Substitutions in an antibody Fv against a stress-response A/B barrel protein

The starting design is an antibody Fv modelled against a stress-response A/B barrel domain-containing protein, with loops from its heavy chain (HC) and light chain (LC) covering a target strand and nearby loops and helices. All structures and outcomes here are computed rather than measured, so every binding effect is a prediction.

Target sequence: MQYPERRFSTIDFLQELGILGQMITHVVVFWLDKPYGENRERLLAATKLLGKIAGADNFRAGVTVPSSRGVVDDSFAVAISMDFADQEAADSYQAHPEHQKFIQEAVKPLVKRFVVYDFGEA

Starting design: VH: EVQLVQSGAEVKKPGSSVKVSCKASGGTSNHYVTSWVRQAPGQGLEWMGVIKPTLGIINYAQKFQGRVTITADESTSTAYMELSSLRSEDTAVYYCAREESGPHPDISWGQGTLVTVSS VL: NFMLTQPHSVSESPGKTVTISCTRSSGSNGFGDVQWYQQRPGSAPTTVIYDDKNRPSGVPDRFSGSIDSSSNSASLTISGLKTEDEADYYCQSDVSSSWSYVFGGGTKLTVL

Folding the sequences together gives this model.
């Protein structure tokens, strides 16, 4: 598996200069309705459009990696991650028409549950 | 652990309405699902409807469409089920069941609310 | 639009294993995710299996769930049967994308 190419974002630059507030990393983990294989491919395709929303930096989407380690929860189907410069950027992302479309066309018909983890520097 | 406490038993006349509340405590997420299920005396469990407030989802079993209204107040962590045009066959224990979001969802049941419909 | 059929009753001796079936009527789609609930007399139901085979915290591992797609059925298996397992058991299936649920008729388990 190849990691996406790492780029120096506008967020990273401004944070190094001490100009912006704390960056927020936004992670969403999805469990799917049956049939799992077909719905996984449909959800993955839909999530890639989220990465095109302005302010959603370092967007990644992928599938669970099976593990024999008990501490690794591999029961989910799809996870996404992205970075926001601050809470205002996160709020704008959630209000974006493409995000609303994702909720209506992908989450409601395909996802049985999901969990969100937002984190940043202390 | 999520605990669900429902409103008390009610005795109703045919043609009236009843509204049952289901208050949750101890939940850790806003991404929950609440179902309403009833059980007539000596009978099995019968699904009435579901609400997921954060996605704006409300759906009712066909049998109750037009008579049931399910709502939620997220500020008080309380769900409501209202059943109108009551008849004797609506006599039942009404349960709420709530699934919390997370990797290992907890599905909790309320204690039940007996609604008796008699003339 | 489909029904879930369970045997009306099953019985077995302490220490033995019982399997309770849940069969979907013929129709369009296979099962959604299946839950199993235990209800003791006079009590609210409690969840013993979710998402076909997963146990909530506190449910002993002698409770297990399975799906047989070829027979369009789900099963709850209780091994090492104890007298406190005497209860009614209900299967319930999710109807995906429709946000609808269907319950089986229930099975009375007697432990003799």
């Amino acid at each position: 598996m190849q990691y996406p190419e790492r780029r120096f974002s506008t967020i990273d630059f401004l944070q190094e200069l001490g100009i912006l507030g704390q960056m927020i990393t936004h992670v969403v983990v999805f469990w799917l309705d049956k049939p799992y294989g077909e719905n996984r491919e449909r959800l993955l395709a839909a999530t890639k459009l989220l990465g095109k929303i302005a302010g959603a930096d370092n967007f990644r989407a992928g599938v669970t990696v099976p593990s024999s380690r008990g501490v690794v929860d591999d029961s989910f189907a799809v996870a996404i991650s992205m970075d926001f410069a601050d809470q205002e950027a996160a709020d704008s992302y959630q209000a974006h028409p493409e995000h609303q479309k994702f909720i209506q066309e992908a989450v409601k018909p395909l996802v049985k549950r999901f969990v969100v983890y937002d984190f940043g520097e202390a | 652990e999520v605990q669900l406490v429902q409103s008390g038993a009610e005795v109703k006349k045919p043609g009236s309405s009843v509204k049952v509340s289901c208050k949750a405590s101890g939940g850790t997420s806003n991404h929950y699902v609440t179902s309403w299920v009833r059980q007539a005396p000596g009978q099995g469990l019968e699904w009435m409807g579901v609400i997921k407030p954060t996605l704006g989802i409300i759906n009712y079993a066909q049998k109750f469409q037009g008579r049931v209204t399910i709502t939620a107040d997220e500020s008080t962590s309380t769900a409501y089920m209202e059943l109108s045009s009551l008849r004797s066959e609506d006599t039942a224990v009404y349960y709420c069941a709530r699934e919390e979001s997370g990797p290992h969802p907890d599905i909790s049941w309320g204690q039940g609310t007996l609604v008796t419909v008699s003339s | 639009n489909f029904m879930l059929t369970q045997p009306h009753s099953v019985s077995e001796s302490p220490g033995k294993t019982v399997t309770i079936s849940c069969t979907r009527s013929s129709g369009s789609n296979g099962f959604g995710d299946v839950q199993w609930y235990q209800q003791r007399p006079g009590s609210a139901p409690t969840t013993v299996i979710y998402d076909d085979k997963n146990r909530p915290s506190g449910v002993p591992d002698r409770f297990s769930g399975s799906i047989d797609s070829s027979s369009n059925s789900a099963s709850l298996t209780i091994s090492g049967l104890k007298t406190e397992d005497e209860a009614d058991y209900y299967c319930q299936s999710d109807v995906s994308s429709s946000w609808s649920y269907v319950f089986g008729g229930g099975t009375k388990l007697t432990v003799l």

Numbering runs sequentially along each chain and follows no antibody scheme. HC His31, Ser101, Gly102, Pro103 and Pro105 gather around target Arg113 and Phe114, while HC Leu55 and Ile57 meet the stretch from target Ile103 to Lys108. LC Asp33, Asp51 and Asp52 form salt bridges with a basic group of target residues: Lys34, Lys112 and Arg113.

LC Gly32 grazes target Lys34. Is a gain, a loss or no change predicted from LC p.Gly32Ile? A large loss. The variant has no reliable modelled placement, perhaps because this loop needs glycine's small size or backbone freedom.

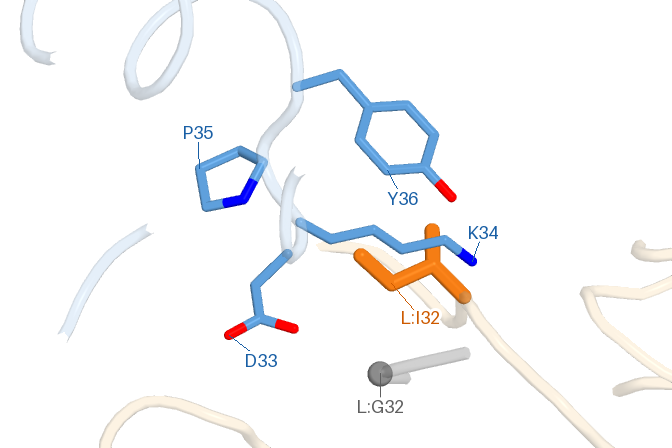
LC p.Gly32Ile is overlaid on the earlier pose near target Asp33 to Tyr36, with the old residue gray, the new one orange and the target blue. The close-ups each come from a single predicted structure, whose polar contacts are dashed; the text goes by what most predictions agree on, which may be fewer bonds.

HC Ser101 hydrogen-bonds to the backbone of target Phe114. Is HC p.Ser101Phe a predicted upgrade over the current lead? No, it's a downgrade. The ring rests against target Arg113, which apparently does not make up for losing the hydroxyl's bond.

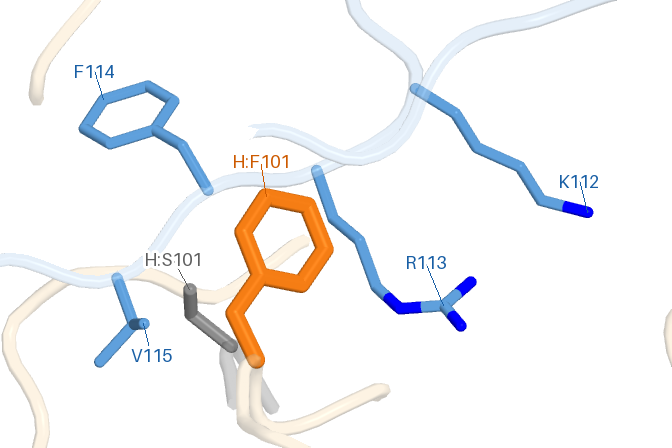
HC p.Ser101Phe is shown beside target Lys112 to Val115.

LC Phe31 brushes target Lys34, and LC Asp52 forms a salt bridge with it. True or false: LC p.Phe31Tyr with LC p.Asp52Tyr is expected to outperform the current lead? False, it is expected to fall far short. No dependable complex emerges. Removing the charge pair is a plausible cause, though the two effects cannot be separated.

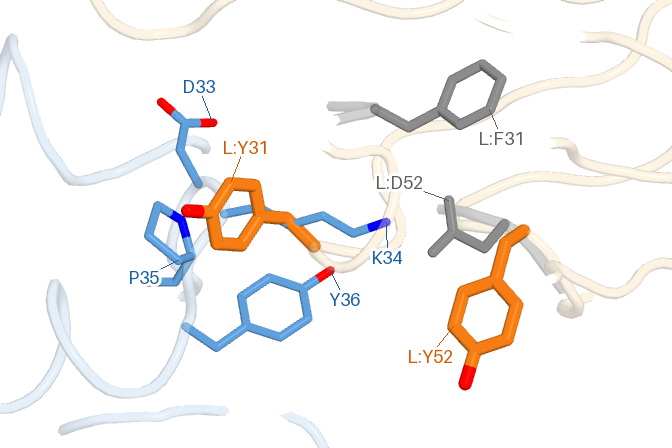
LC p.Phe31Tyr and p.Asp52Tyr are overlaid on the earlier pose near target Asp33 to Tyr36.

HC Ile57 lies against target Lys108. Is HC p.Ile57Tyr expected to increase affinity? No; a large decrease is expected. The binder's position becomes uncertain, suggesting that a long aromatic side chain fits poorly where the compact aliphatic one sits.

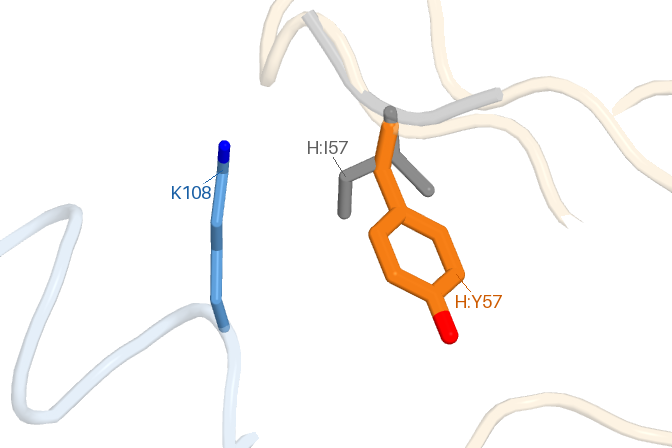
HC p.Ile57Tyr is shown with target Lys108.

LC Phe31 has only marginal contact with target Lys34. Does LC p.Phe31Ala bring a predicted gain, loss or no change? A large loss, with no trustworthy docking. So light a contact does not explain this; the ring may instead support its own loop.

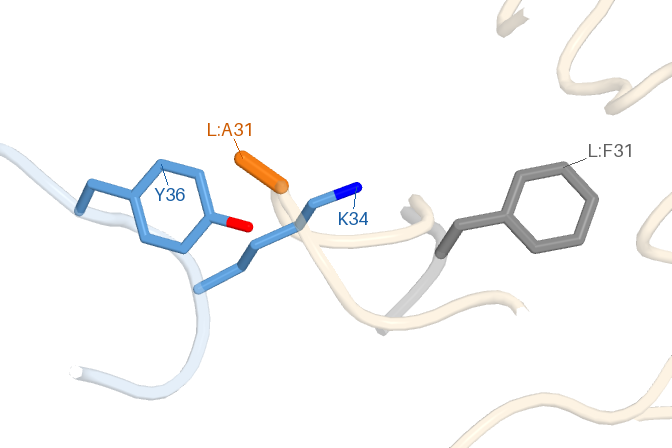
LC p.Phe31Ala is overlaid on the earlier pose beside target Lys34 and Tyr36.

HC Gly56 skims target Lys108, and LC Asp94 has no consistent target partner. Is HC p.Gly56Ala with LC p.Asp94Arg a predicted upgrade? Yes, it's an upgrade, and both substitutions enter the current lead. HC Ala56 still only skims target Lys108, while LC Arg94 forms a salt bridge with target Asp33 and leans on target Lys112. Elsewhere, HC Glu99 gains a bridge to target Arg113, and HC Pro103 meets target Asp73. Replacing a negative charge with a positive one near target Asp33 plausibly helps, but neither substitution is tested alone.

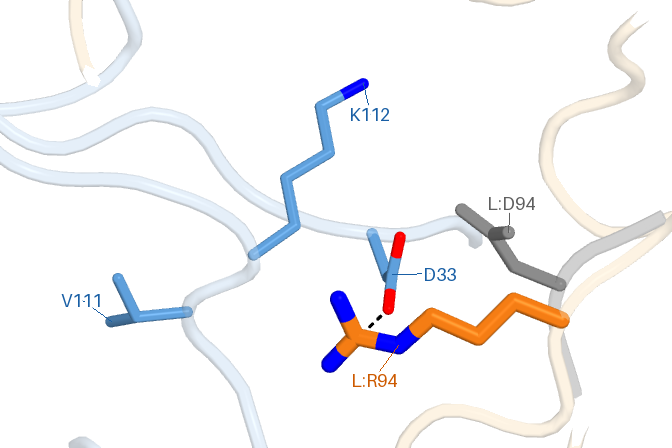
LC p.Asp94Arg is shown with target Asp33, Val111 and Lys112.

In this new lead, LC Phe31 still just reaches target Lys34. True or false: LC p.Phe31Ala is now predicted to outperform the current lead? False, it is predicted to do far worse. Again the binder cannot be placed reliably, so the apparent need for the ring persists in both backgrounds.

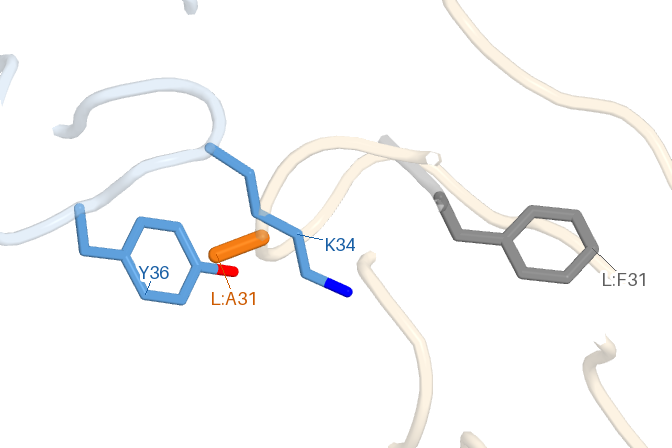
LC p.Phe31Ala is superimposed on the earlier pose near target Lys34 and Tyr36.

LC Asp51 bridges to target Lys112 and Arg113, while LC Arg94 pairs with target Asp33 and touches target Lys112. Is LC p.Asp51Glu with LC p.Arg94Met expected to increase affinity? No; a decrease is expected. The glutamate keeps both bridges, but the methionine hardly reaches target Asp33. The HC Glu99 bridge and the contact between HC Pro103 and target Asp73 also disappear. Losing arginine's charge seems the likelier cause, although the longer acid may contribute.

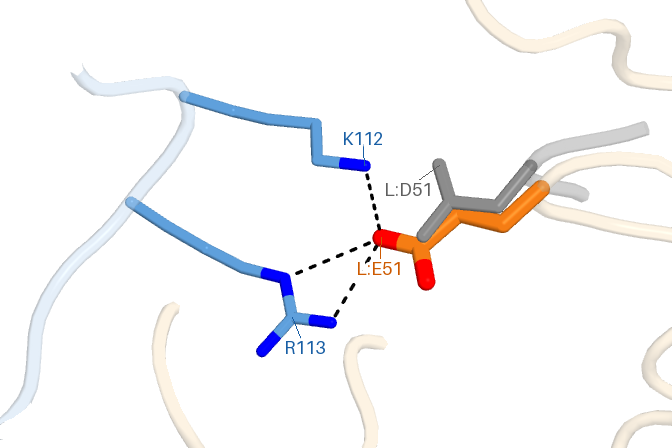
LC p.Asp51Glu is shown with target Lys112 and Arg113.

HC Leu55 nestles against target Ile103, Val107 and Phe114 and makes a backbone hydrogen bond with target Lys108; HC Gly102 makes one with target Arg113. Is a gain, a loss or no change computed for HC p.Leu55Lys with HC p.Gly102Ala? A large loss. No convincing arrangement is found. A charge in a hydrophobic patch could be responsible, as could an added methyl in a tight loop.

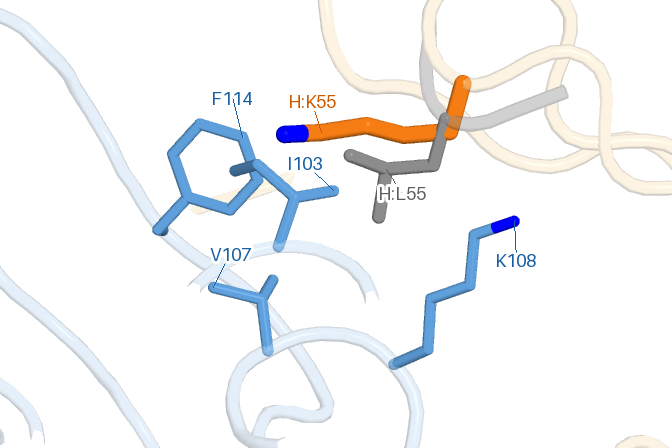
HC p.Leu55Lys is overlaid on the earlier pose among target Ile103, Val107, Lys108 and Phe114.

HC Pro105 rests on target Arg113, and LC Asp52 pairs with target Lys34. Is HC p.Pro105Glu with LC p.Asp52Leu a modelled upgrade? No, it's a steep downgrade, and the binding geometry is unresolved. The pair removes both proline's rigidity and a salt-bridging acid, and either could matter.

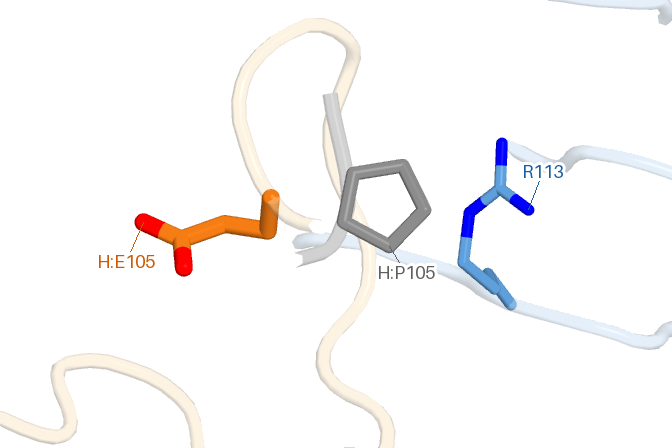
HC p.Pro105Glu is overlaid on the earlier pose beside target Arg113.

HC Thr54 makes no lasting contact with the target. True or false: HC p.Thr54Ile is predicted to outperform the current lead? True, and it is carried forward. The isoleucine also lacks a steady partner, but HC His31 gains a hydrogen bond to the backbone of target Phe114. The benefit may be indirect, through the way neighbouring loops settle.

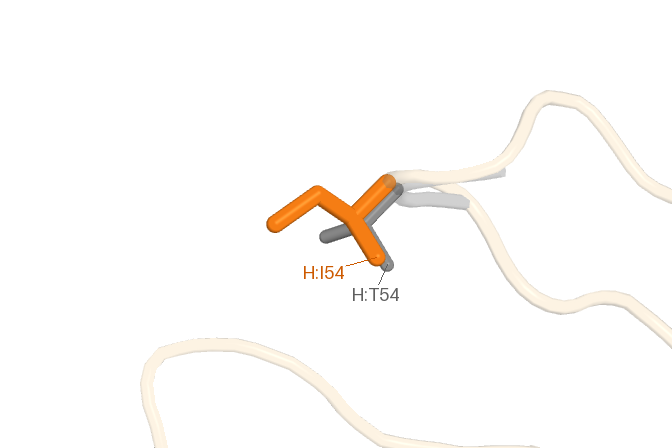
HC p.Thr54Ile is shown with no target residue near enough to draw.

HC Pro103 sits against target Trp31 and Asp73. Is HC p.Pro103Lys expected to increase affinity? No; a large decrease is expected. Although lysine might in principle pair with the aspartate, no credible complex results. Proline probably both shapes the loop and offers a compact surface to the tryptophan.

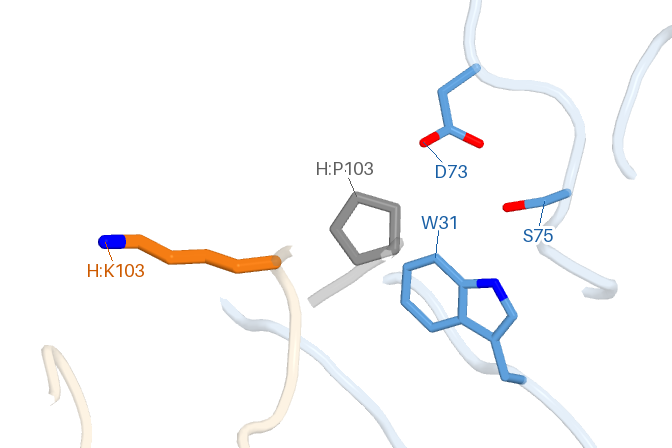
HC p.Pro103Lys is overlaid on the earlier pose near target Trp31, Asp73 and Ser75.

LC Ser96 hydrogen-bonds to the backbone of target Lys34. Is the prediction for LC p.Ser96Trp a gain, a loss or no change? A large loss. The binder finds no well-defined position, likely because tryptophan removes the hydroxyl and adds bulk close to the target backbone.

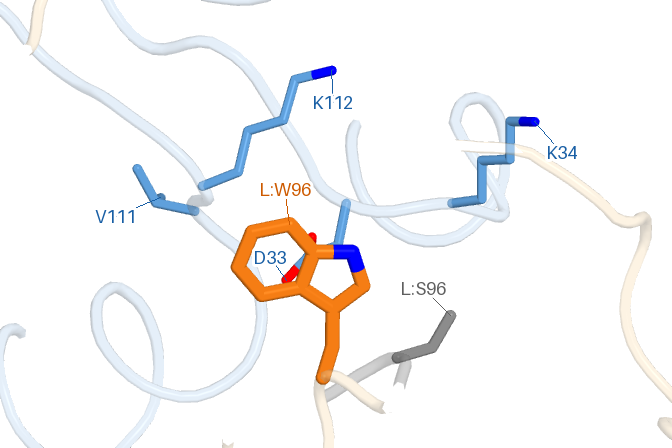
LC p.Ser96Trp is overlaid on the earlier pose near target Asp33, Lys34, Val111 and Lys112.

LC Gly32 remains in glancing contact with target Lys34. Is LC p.Gly32Phe a predicted upgrade? No, it's a severe downgrade. The new ring finds no steady partner. LC Phe31 settles against target Lys34, but LC Asp33 loses a salt bridge to that lysine and a hydrogen bond to target Tyr36, and HC Pro103 leaves target Asp73. Together with the isoleucine result, this suggests that bulk here distorts the loop.

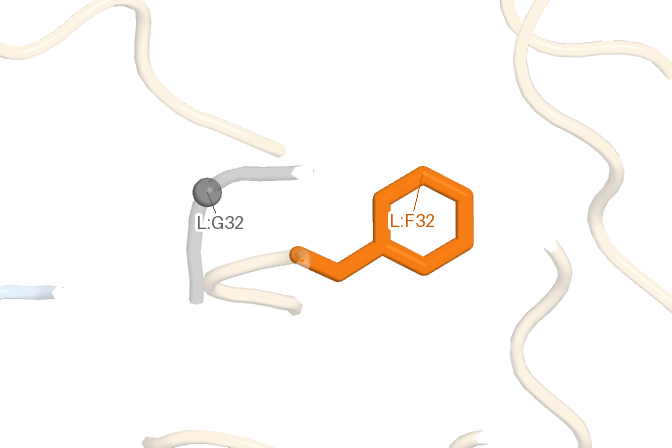
LC p.Gly32Phe is shown with the earlier binder overlaid on the new pose and no target residue near enough to draw.

HC His31 touches target Phe114 and hydrogen-bonds to its backbone. True or false: HC p.His31Asn is expected to outperform the current lead? True, and the variant becomes the current lead. Asparagine keeps both interactions, so the contacts do not explain the gain; its smaller amide may simply fit more comfortably.

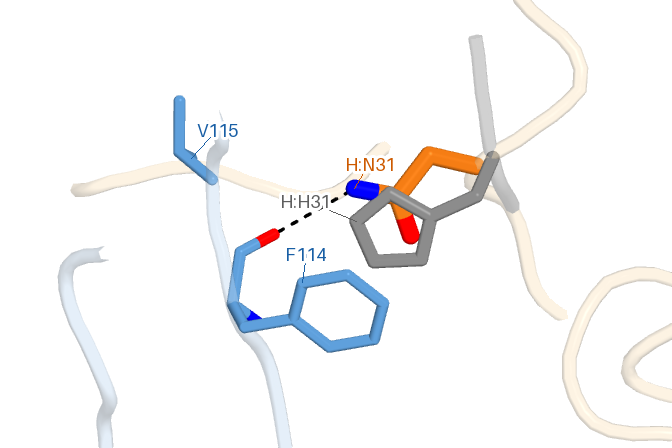
HC p.His31Asn is shown with target Phe114 and Val115.

HC Asn31 now holds that contact and backbone bond with target Phe114. Is HC p.Asn31Phe expected to increase affinity? No; a decrease is expected. The ring spreads across target Phe114, Val115 and Val116 but cannot make the hydrogen bond, which seems to matter more here than added contact.

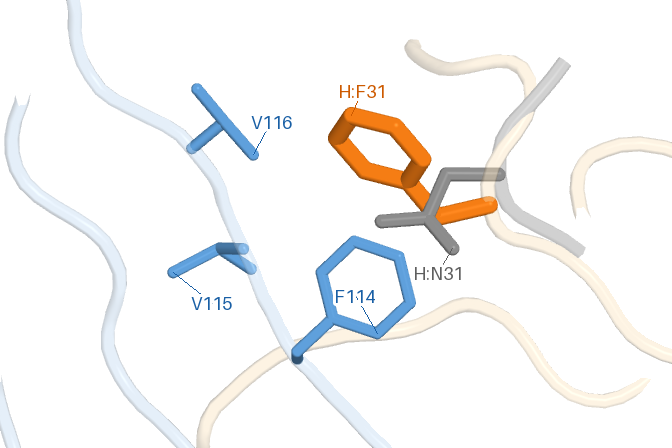
HC p.Asn31Phe is shown with target Phe114, Val115 and Val116.

LC Arg94 bridges to target Asp33 and lies along target Lys112, while LC Trp99 hydrogen-bonds to the backbone of target Lys108. Is a gain, a loss or no change predicted from LC p.Arg94Tyr with LC p.Trp99Phe? A large loss. The tyrosine has no stable target contact, the phenylalanine touches target Lys108 without bonding, and HC Glu99 loses its bridge to target Arg113. The missing polar links probably explain the drop, though each substitution's share is unknown.

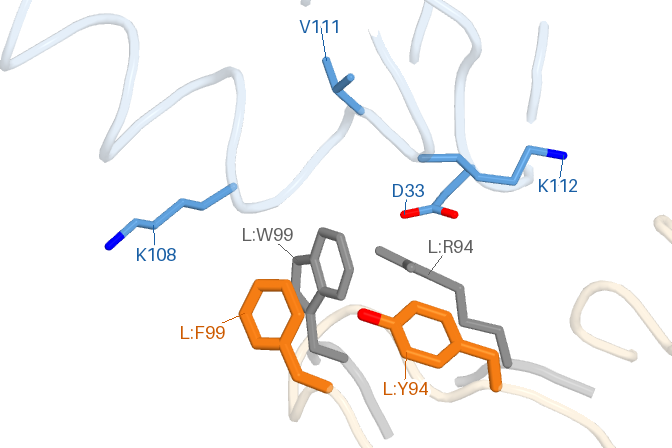
LC p.Arg94Tyr and p.Trp99Phe are shown with target Asp33, Lys108, Val111 and Lys112.

The best design of the series carries HC p.His31Asn, HC p.Thr54Ile, HC p.Gly56Ala and LC p.Asp94Arg. It is predicted to bind far better than the start, and its interface is modelled with confidence.

Final design: VH: EVQLVQSGAEVKKPGSSVKVSCKASGGTSNNYVTSWVRQAPGQGLEWMGVIKPILAIINYAQKFQGRVTITADESTSTAYMELSSLRSEDTAVYYCAREESGPHPDISWGQGTLVTVSS VL: NFMLTQPHSVSESPGKTVTISCTRSSGSNGFGDVQWYQQRPGSAPTTVIYDDKNRPSGVPDRFSGSIDSSSNSASLTISGLKTEDEADYYCQSRVSSSWSYVFGGGTKLTVL

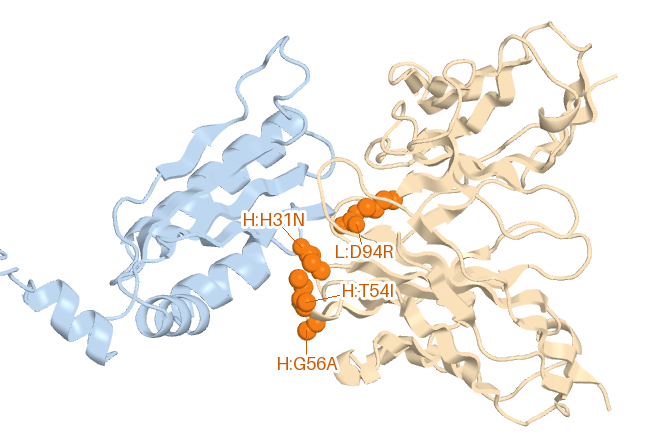
The whole final complex is shown with the target pale blue, the binder pale orange and side chains that differ from the start as orange spheres.

The predictions favor a binder that complements this target's charges: acids at LC 33, 51 and 52 and HC 99 facing target Lys34, Lys112 and Arg113, and arginine at LC 94 facing target Asp33. They also favor side chains that hydrogen-bond to the target backbone, namely asparagine at HC 31, serine at HC 101 and LC 96, and tryptophan at LC 99. Nonpolar contact comes from aliphatic residues at HC 55 and 57 and prolines at HC 103 and 105. Isoleucine at HC 54 appears to help indirectly, while the separate value of alanine at HC 56 is unknown.

The predictions disfavor trading hydrogen bonds or salt bridges for bulk, and every variant that puts a charge at HC 55, 103 or 105 fares poorly. They also argue against an aromatic at HC 57, and against enlarging LC Gly32 or trimming LC Phe31, even though those two LC residues scarcely meet the target.